# Fitting a helical minibinder to a bacterial PAS domain protein

The target is a bacterial PAS domain S-box protein, or one domain of it: MKGVIKNIDELFKLIVESSYDGIYVTDGNANTIFLNQSYENITGINKKDLIGKNMKTLVKNGVFNESSSLVAIKERKKVTINQKLKSGKNILVTGTPVFDENNNIIYVVTNVRDMKELEKLEKELFEAKELTEKYKKEIEKIKRDIYNENFITSNIKMEKYYN

The starting design is a 65-residue minibinder: MSEIERLKARLLAAFERNHEAIREKAETPSSSPRYQELDREIDRLFAEAERLFNELVEAMRREEQ

The two are predicted to dock like this:
Amino acid sequence: MKGVIKNIDELFKLIVESSYDGIYVTDGNANTIFLNQSYENITGINKKDLIGKNMKTLVKNGVFNESSSLVAIKERKKVTINQKLKSGKNILVTGTPVFDENNNIIYVVTNVRDMKELEKLEKELFEAKELTEKYKKEIEKIKRDIYNENFITSNIKMEKYYN
Amino acid sequence: MSEIERLKARLLAAFERNHEAIREKAETPSSSPRYQELDREIDRLFAEAERLFNELVEAMRREEQ
């Protein structure tokens, strides 16, 4: 018993549960039959360049480096891949095959998550770490300056005014 | 039949019609008037599917309330 989804109701559950994600649906032959606005927003690809196109053609033409739909059709199971777009953007995509009663793949639902939030947080963390290292260096410089100043001041008092 | 079940059925029908149009287009010469007709049909079906998807999501969110 293979397949991630055996029921057409699971197709709609996947579509609705992924409504904040980009959604891309192919038929069982990897022809593009649906995509939502979030998919366009996340990928930056105009739907006119995707409508009615086969994923094999899109990969051959460099629109994607790899297709989760093609892998899911070949493997007959849910797959997650990192996909590199022509723009250079990396996205995480999960392709889920939908089976009919005869175990034929009739659709593949691919959801893509916007990694911008994670990338933004990672960039902010990197900048914070650099700033922290900068402050550590400034603190150490101040400590060295205070030490040198106290040493000079102490020597002047002992030699000149000692008292 | 509930509103949600009707929307699901219509969205699935749009998927099937789109699949059929894409397959026929692949077997139709690009110089044929039928090819251009199929192109327009595919565009209409994508737009219909997008509307139905948005309505389905909204209807299901309302039922969560």

The site centres on a hydrophobic patch where the target's helical residues Phe12, Ile15 and Val16 meet the strand residues Ile23, Ile33, Phe34 and Tyr107. The target also offers polar partners, including Asp27, Asn36, Lys47 and Lys48. The binder lays two helices across this surface, and each step edits the running best. All structures and binding effects here are computed predictions, not laboratory measurements.

## The first helix against the target's strands

Should we prioritize F15M when choosing binders to make? No, predicted binding falls. The binder's Phe15 rests against the target's Leu11, Ile15, Ile33, Phe34 and Tyr107, whereas the methionine variant cannot be placed reliably. A flexible chain is probably a poor substitute for a broad, rigid ring.

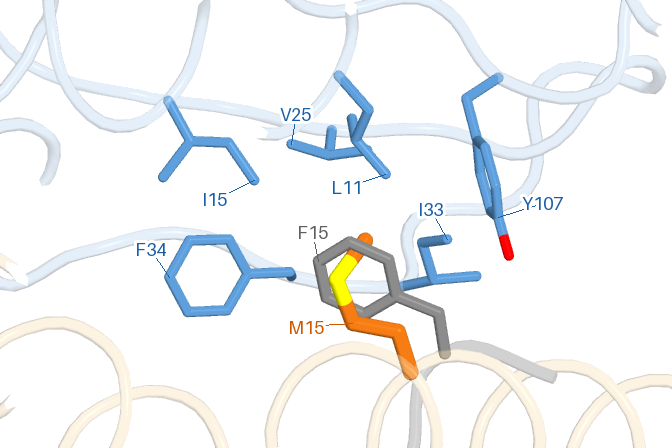
F15M, with the old side chain in gray, the new in orange, and target residues including Ile15, Phe34 and Tyr107 in blue. Throughout, dashed lines are the polar contacts of just the one model drawn; the text goes by what most predictions agree on, which may be fewer bonds.

Would the F15L variant be preferred over the running best? No, the starting design is predicted to bind better. Leucine also leaves the binding arrangement uncertain, which suggests that this pocket needs phenylalanine's size and shape as well as its hydrophobicity.

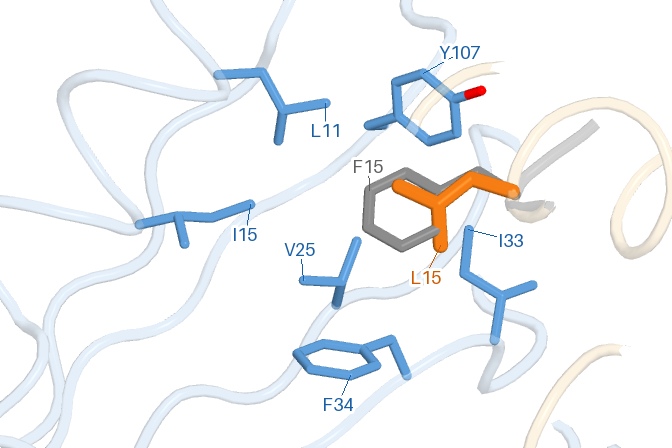
F15L among the target's Ile15, Ile33, Phe34 and Tyr107.

Should we expect F15E to boost binding? No, expect a steep decline. No dependable complex emerges, plausibly because glutamate would have to bury a charge among nonpolar side chains. Phe15 stays.

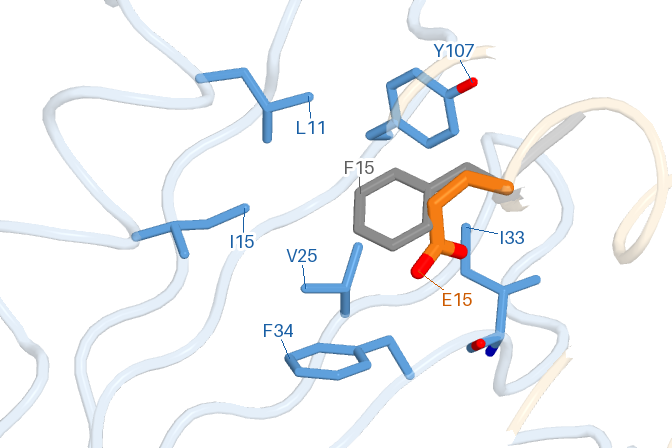
F15E overlaid on the earlier pose, with the target's Ile15, Ile33 and Phe34.

Does H19S favour binding or disfavour it? The prediction strongly favours it, and this becomes the running best. Like the histidine it replaces, the binder's Ser19 touches and hydrogen-bonds to the target's Asp27.

Nearby packing shifts. The binder's Leu12 trades target Tyr107 for Phe12, its Phe15 trades target Leu11 for Val25, and its own Leu11 eases away from target Phe12. Perhaps the smaller side chain lets the helix settle better while keeping its polar partner.

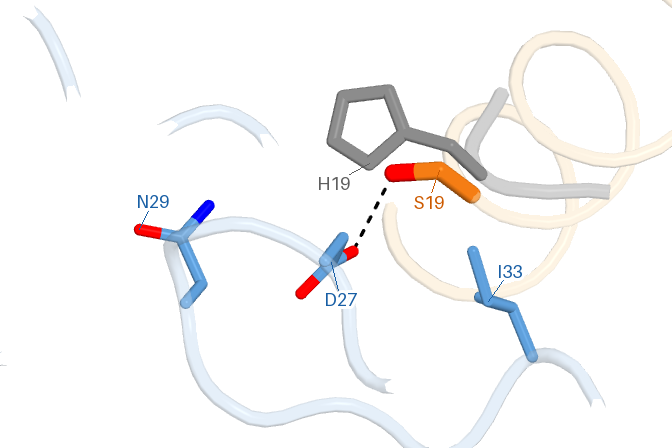
H19S beside the target's Asp27, Asn29 and Ile33.

## The second helix near the target's Ile51

Does D43Y cost us anything? Yes, a great deal of predicted binding is lost. The binder's Asp43, which paired with target Lys48 at the start, only grazes target Ile51 in the running best. The tyrosine variant has no trustworthy placement, and so light a contact does not explain why.

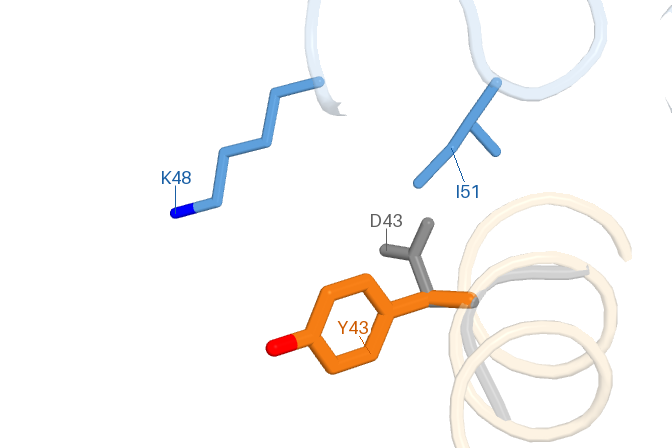
D43Y overlaid on the earlier pose, near the target's Lys48 and Ile51.

Does F46H deserve priority? No, modelled binding falls sharply. The binder's Phe46 covers the target's strand from Thr32 to Leu35 and reaches Ile51, but with histidine the fit becomes uncertain. A smaller, more polar ring probably suits this greasy surface poorly.

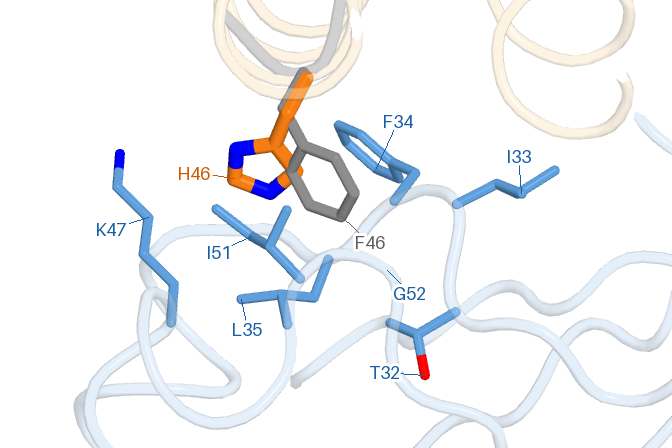
F46H on the earlier pose, with the target's Thr32 to Leu35 and Ile51.

Would D43E engage the target better than the running best? No, the running best keeps the predicted advantage. Glutamate has the same charge and a longer reach, yet it gives up the faint touch on target Ile51 and finds no lasting partner. Elsewhere, the binder's Leu11 picks up target Phe12, while its Leu12 loses target Ile5.

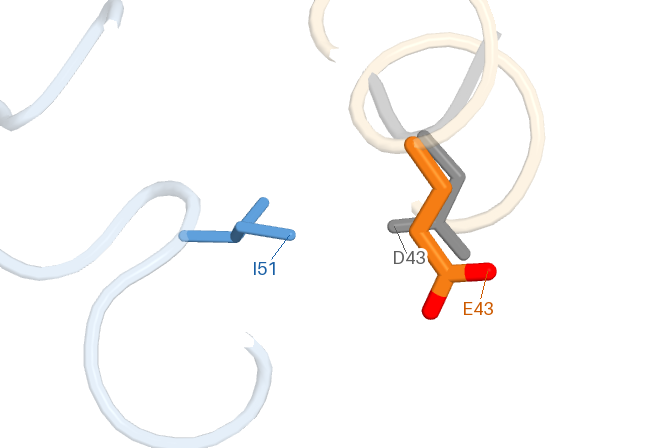
D43E next to the target's Ile51.

## Around the target's helix and Asn36

Is E16D together with F53K likely to boost binding? No, a large drop is expected. In the running best, Glu16 on the binder's first helix forms a salt bridge with target Lys2, while Phe53 on the second nestles among the target's Ile15, Ser19, Ile23, Phe34 and Asn36. The variant cannot be positioned with confidence. The shorter acid, the charge replacing a packed ring, or both could be responsible.

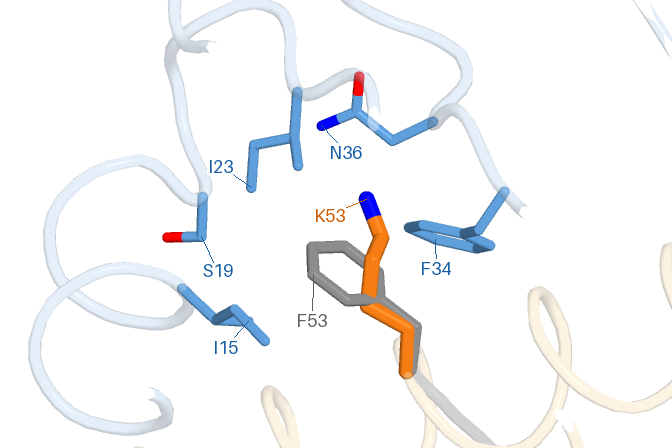
F53K overlaid on the earlier pose, among the target's Ile15, Ile23, Phe34 and Asn36.

Do F53Y and M60E together favour binding or disfavour it? They favour it in the model, and both are carried forward. The binder's Tyr53 still lies against target Ile15, Phe34 and Asn36, though no longer Ser19 or Ile23, and adds hydrogen bonds to the Ile15 backbone and to Asn36. Farther along the helix, Glu60 touches target Val16 as methionine did, and the binder's Leu56 now joins it. The new hydroxyl is an appealing explanation, but this step cannot separate the edits.

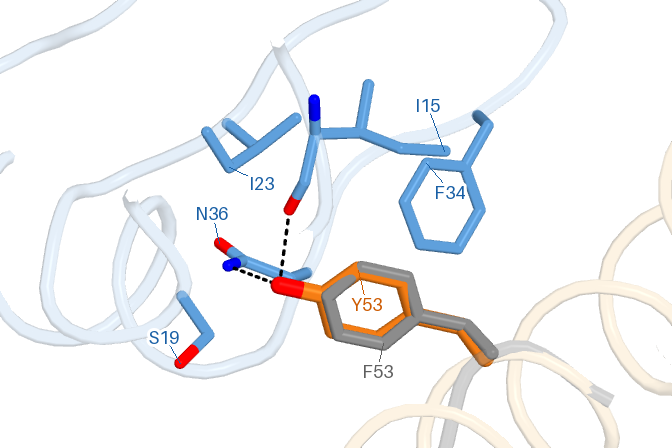
F53Y with the target's Ile15, Phe34 and Asn36.

Is there any cost to L12V? Yes, a heavy loss of computed binding. On the binder's first helix, valine meets the target's Ile8 and Phe12 just as leucine does. The partners alone do not explain the loss, though a shorter, beta-branched residue may pack less snugly and support the helix less well.

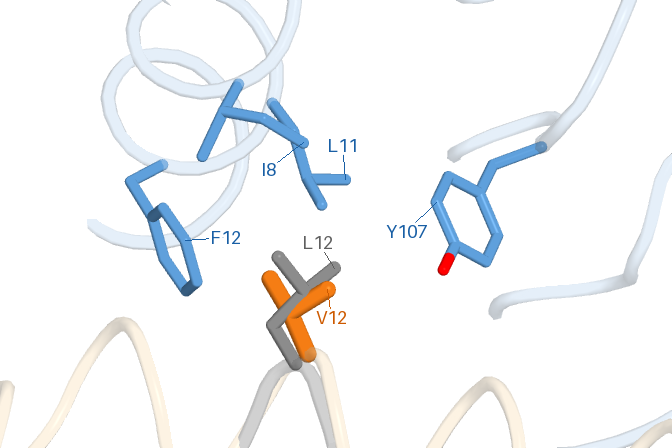
L12V facing the target's Ile8, Leu11, Phe12 and Tyr107.

Should S19A with Y53F move up our list of binders to make? No, predicted binding falls a long way. The binder's Ala19 still touches target Asp27 but cannot hydrogen-bond to it. Its Phe53 recovers the earlier packing but loses the hydrogen bonds to target Ile15 and Asn36. Either missing hydroxyl could matter.

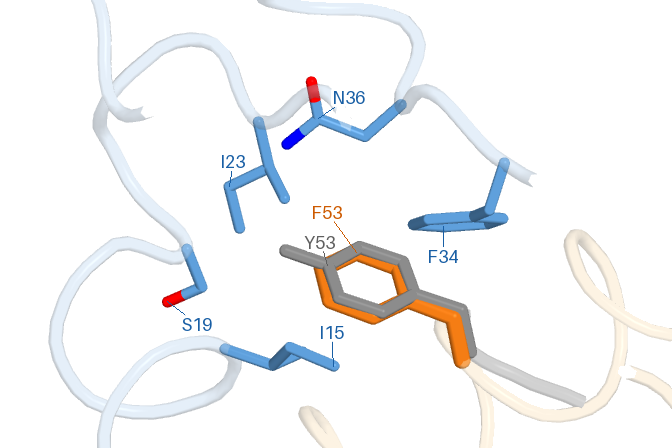
Y53F among the target's Ile15, Ser19, Ile23, Phe34 and Asn36.

Would Y53F with R61G be preferred over the running best? No, the running best is modelled to bind far better. Position 53 again loses its hydrogen bonds. Near the end of the second helix, glycine gives up Arg61's hydrogen bond to target Ser19 and its contact with target Tyr20, and may also loosen the helix. The binder's Asn18 stops packing against target Ile33 as well.

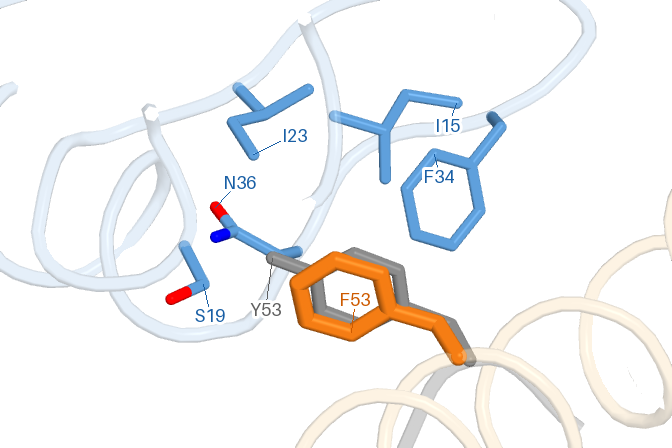
Y53F beside the target's Ile15, Phe34 and Asn36.

## The hydrophobic patch and its margins

Should we expect a boost from L11I with E16D? No, expect a marked decline. The binder's Leu11 only brushes target Phe12 and Ile15, and its Glu16 now just skims target Tyr107, yet the variant has no convincing bound arrangement. These contacts explain little, although both replacements generally suit helices less well.

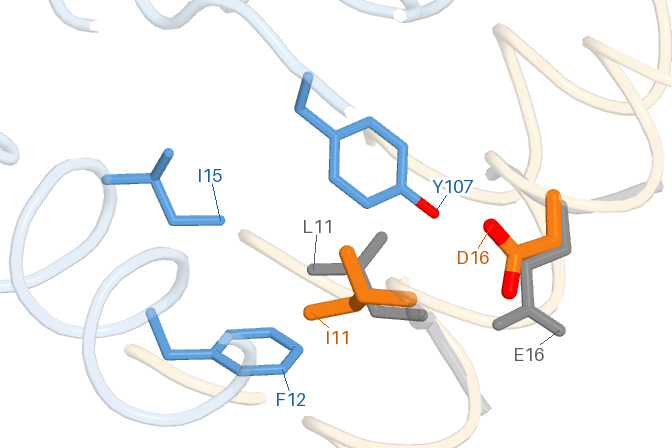
L11I and E16D on the earlier pose, near the target's Phe12, Ile15 and Tyr107.

Does F15R work for binding or against it? Strongly against it, by prediction. The binder's Phe15 now sits among the target's Ile15, Val25, Ile33, Phe34 and Tyr107, and arginine yields no reliable complex. A long, charged chain presumably fits this nonpolar pocket badly.

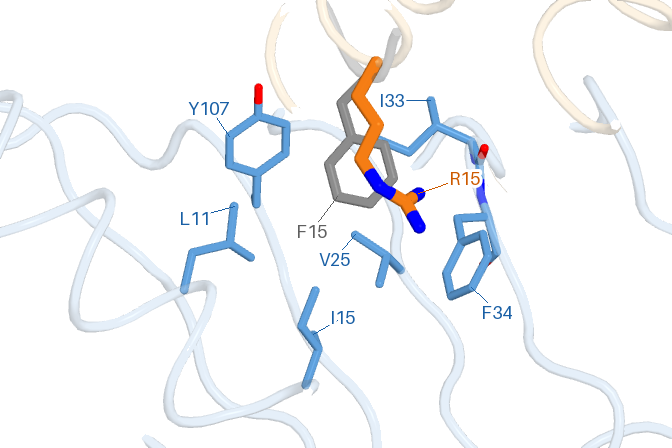
F15R overlaid on the earlier pose, with the target's Val25, Ile33, Phe34 and Tyr107.

Do E16Q and D43Y together cost us anything? No, they gain predicted binding, giving a new running best. The binder's Gln16 skims target Tyr107 as glutamate did, while its Tyr43 turns aspartate's glancing touch on target Ile51 into real packing.

Recall that D43Y alone fared very badly on an earlier design. The difference could come from E16Q, from the intervening edits at 53 and 60, or from their combination, so tyrosine cannot take the credit by itself.

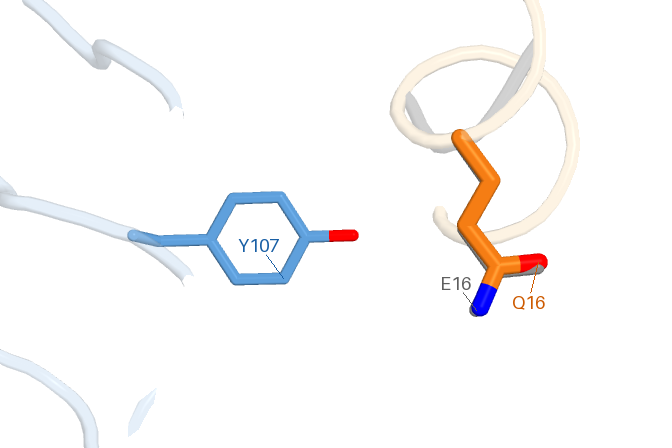
E16Q beside the target's Tyr107.

Should we prioritize A49R with Y53F? No, computed binding drops steeply, and the variant's placement is unresolved. Ala49 on the binder's second helix sits against target Phe34, where arginine may be too bulky, and Y53F removes the hydroxyl that bonds to target Ile15 and Asn36. Their shares of the loss are unknown.

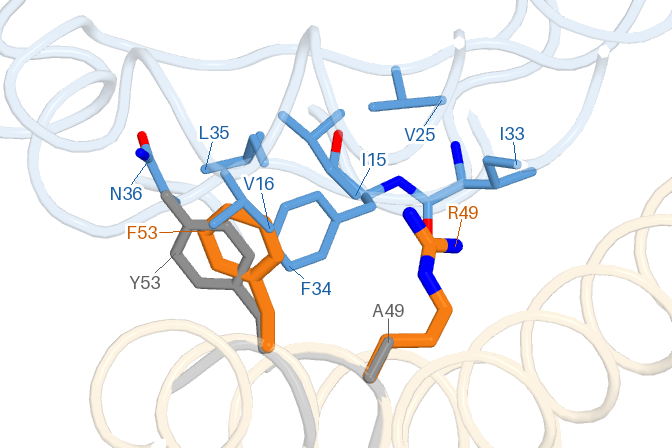
A49R and Y53F on the earlier pose, with the target's Ile15, Phe34 and Asn36.

## The interface as a whole

The overall best carries E16Q, H19S, D43Y, F53Y and M60E. Its interface is confidently modelled, and it is predicted to bind far better than the start.

Its sequence is: MSEIERLKARLLAAFQRNSEAIREKAETPSSSPRYQELDREIYRLFAEAERLYNELVEAERREEQ

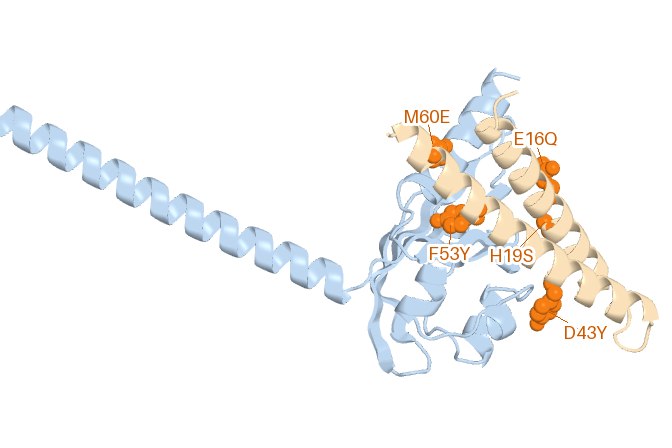
The final complex, with the target in pale blue, the binder in pale orange, and side chains that differ from the start as orange spheres.

What, then, does this target want? The predictions favour a hydrophobic core on the binder, with phenylalanine at 15 and 46 against the target's Ile33 and Phe34, and leucine at 12 against the target's helix. Beside that core they favour well-placed hydroxyls. Serine at 19, facing target Asp27, is supported by a single edit, while the case for tyrosine at 53, bonding to target Asn36 and the Ile15 backbone, rests on paired edits. Tyrosine at 43 is favoured only in the later design, alongside Gln16.

The predictions argue against replacing Phe15, especially with a charge, against histidine at 46, and against valine at 12. More tentatively, because these edits never appear alone, they also discourage aspartate at 16, arginine at 49, lysine at 53, glycine at 61, and removing the hydroxyl at 19 or 53.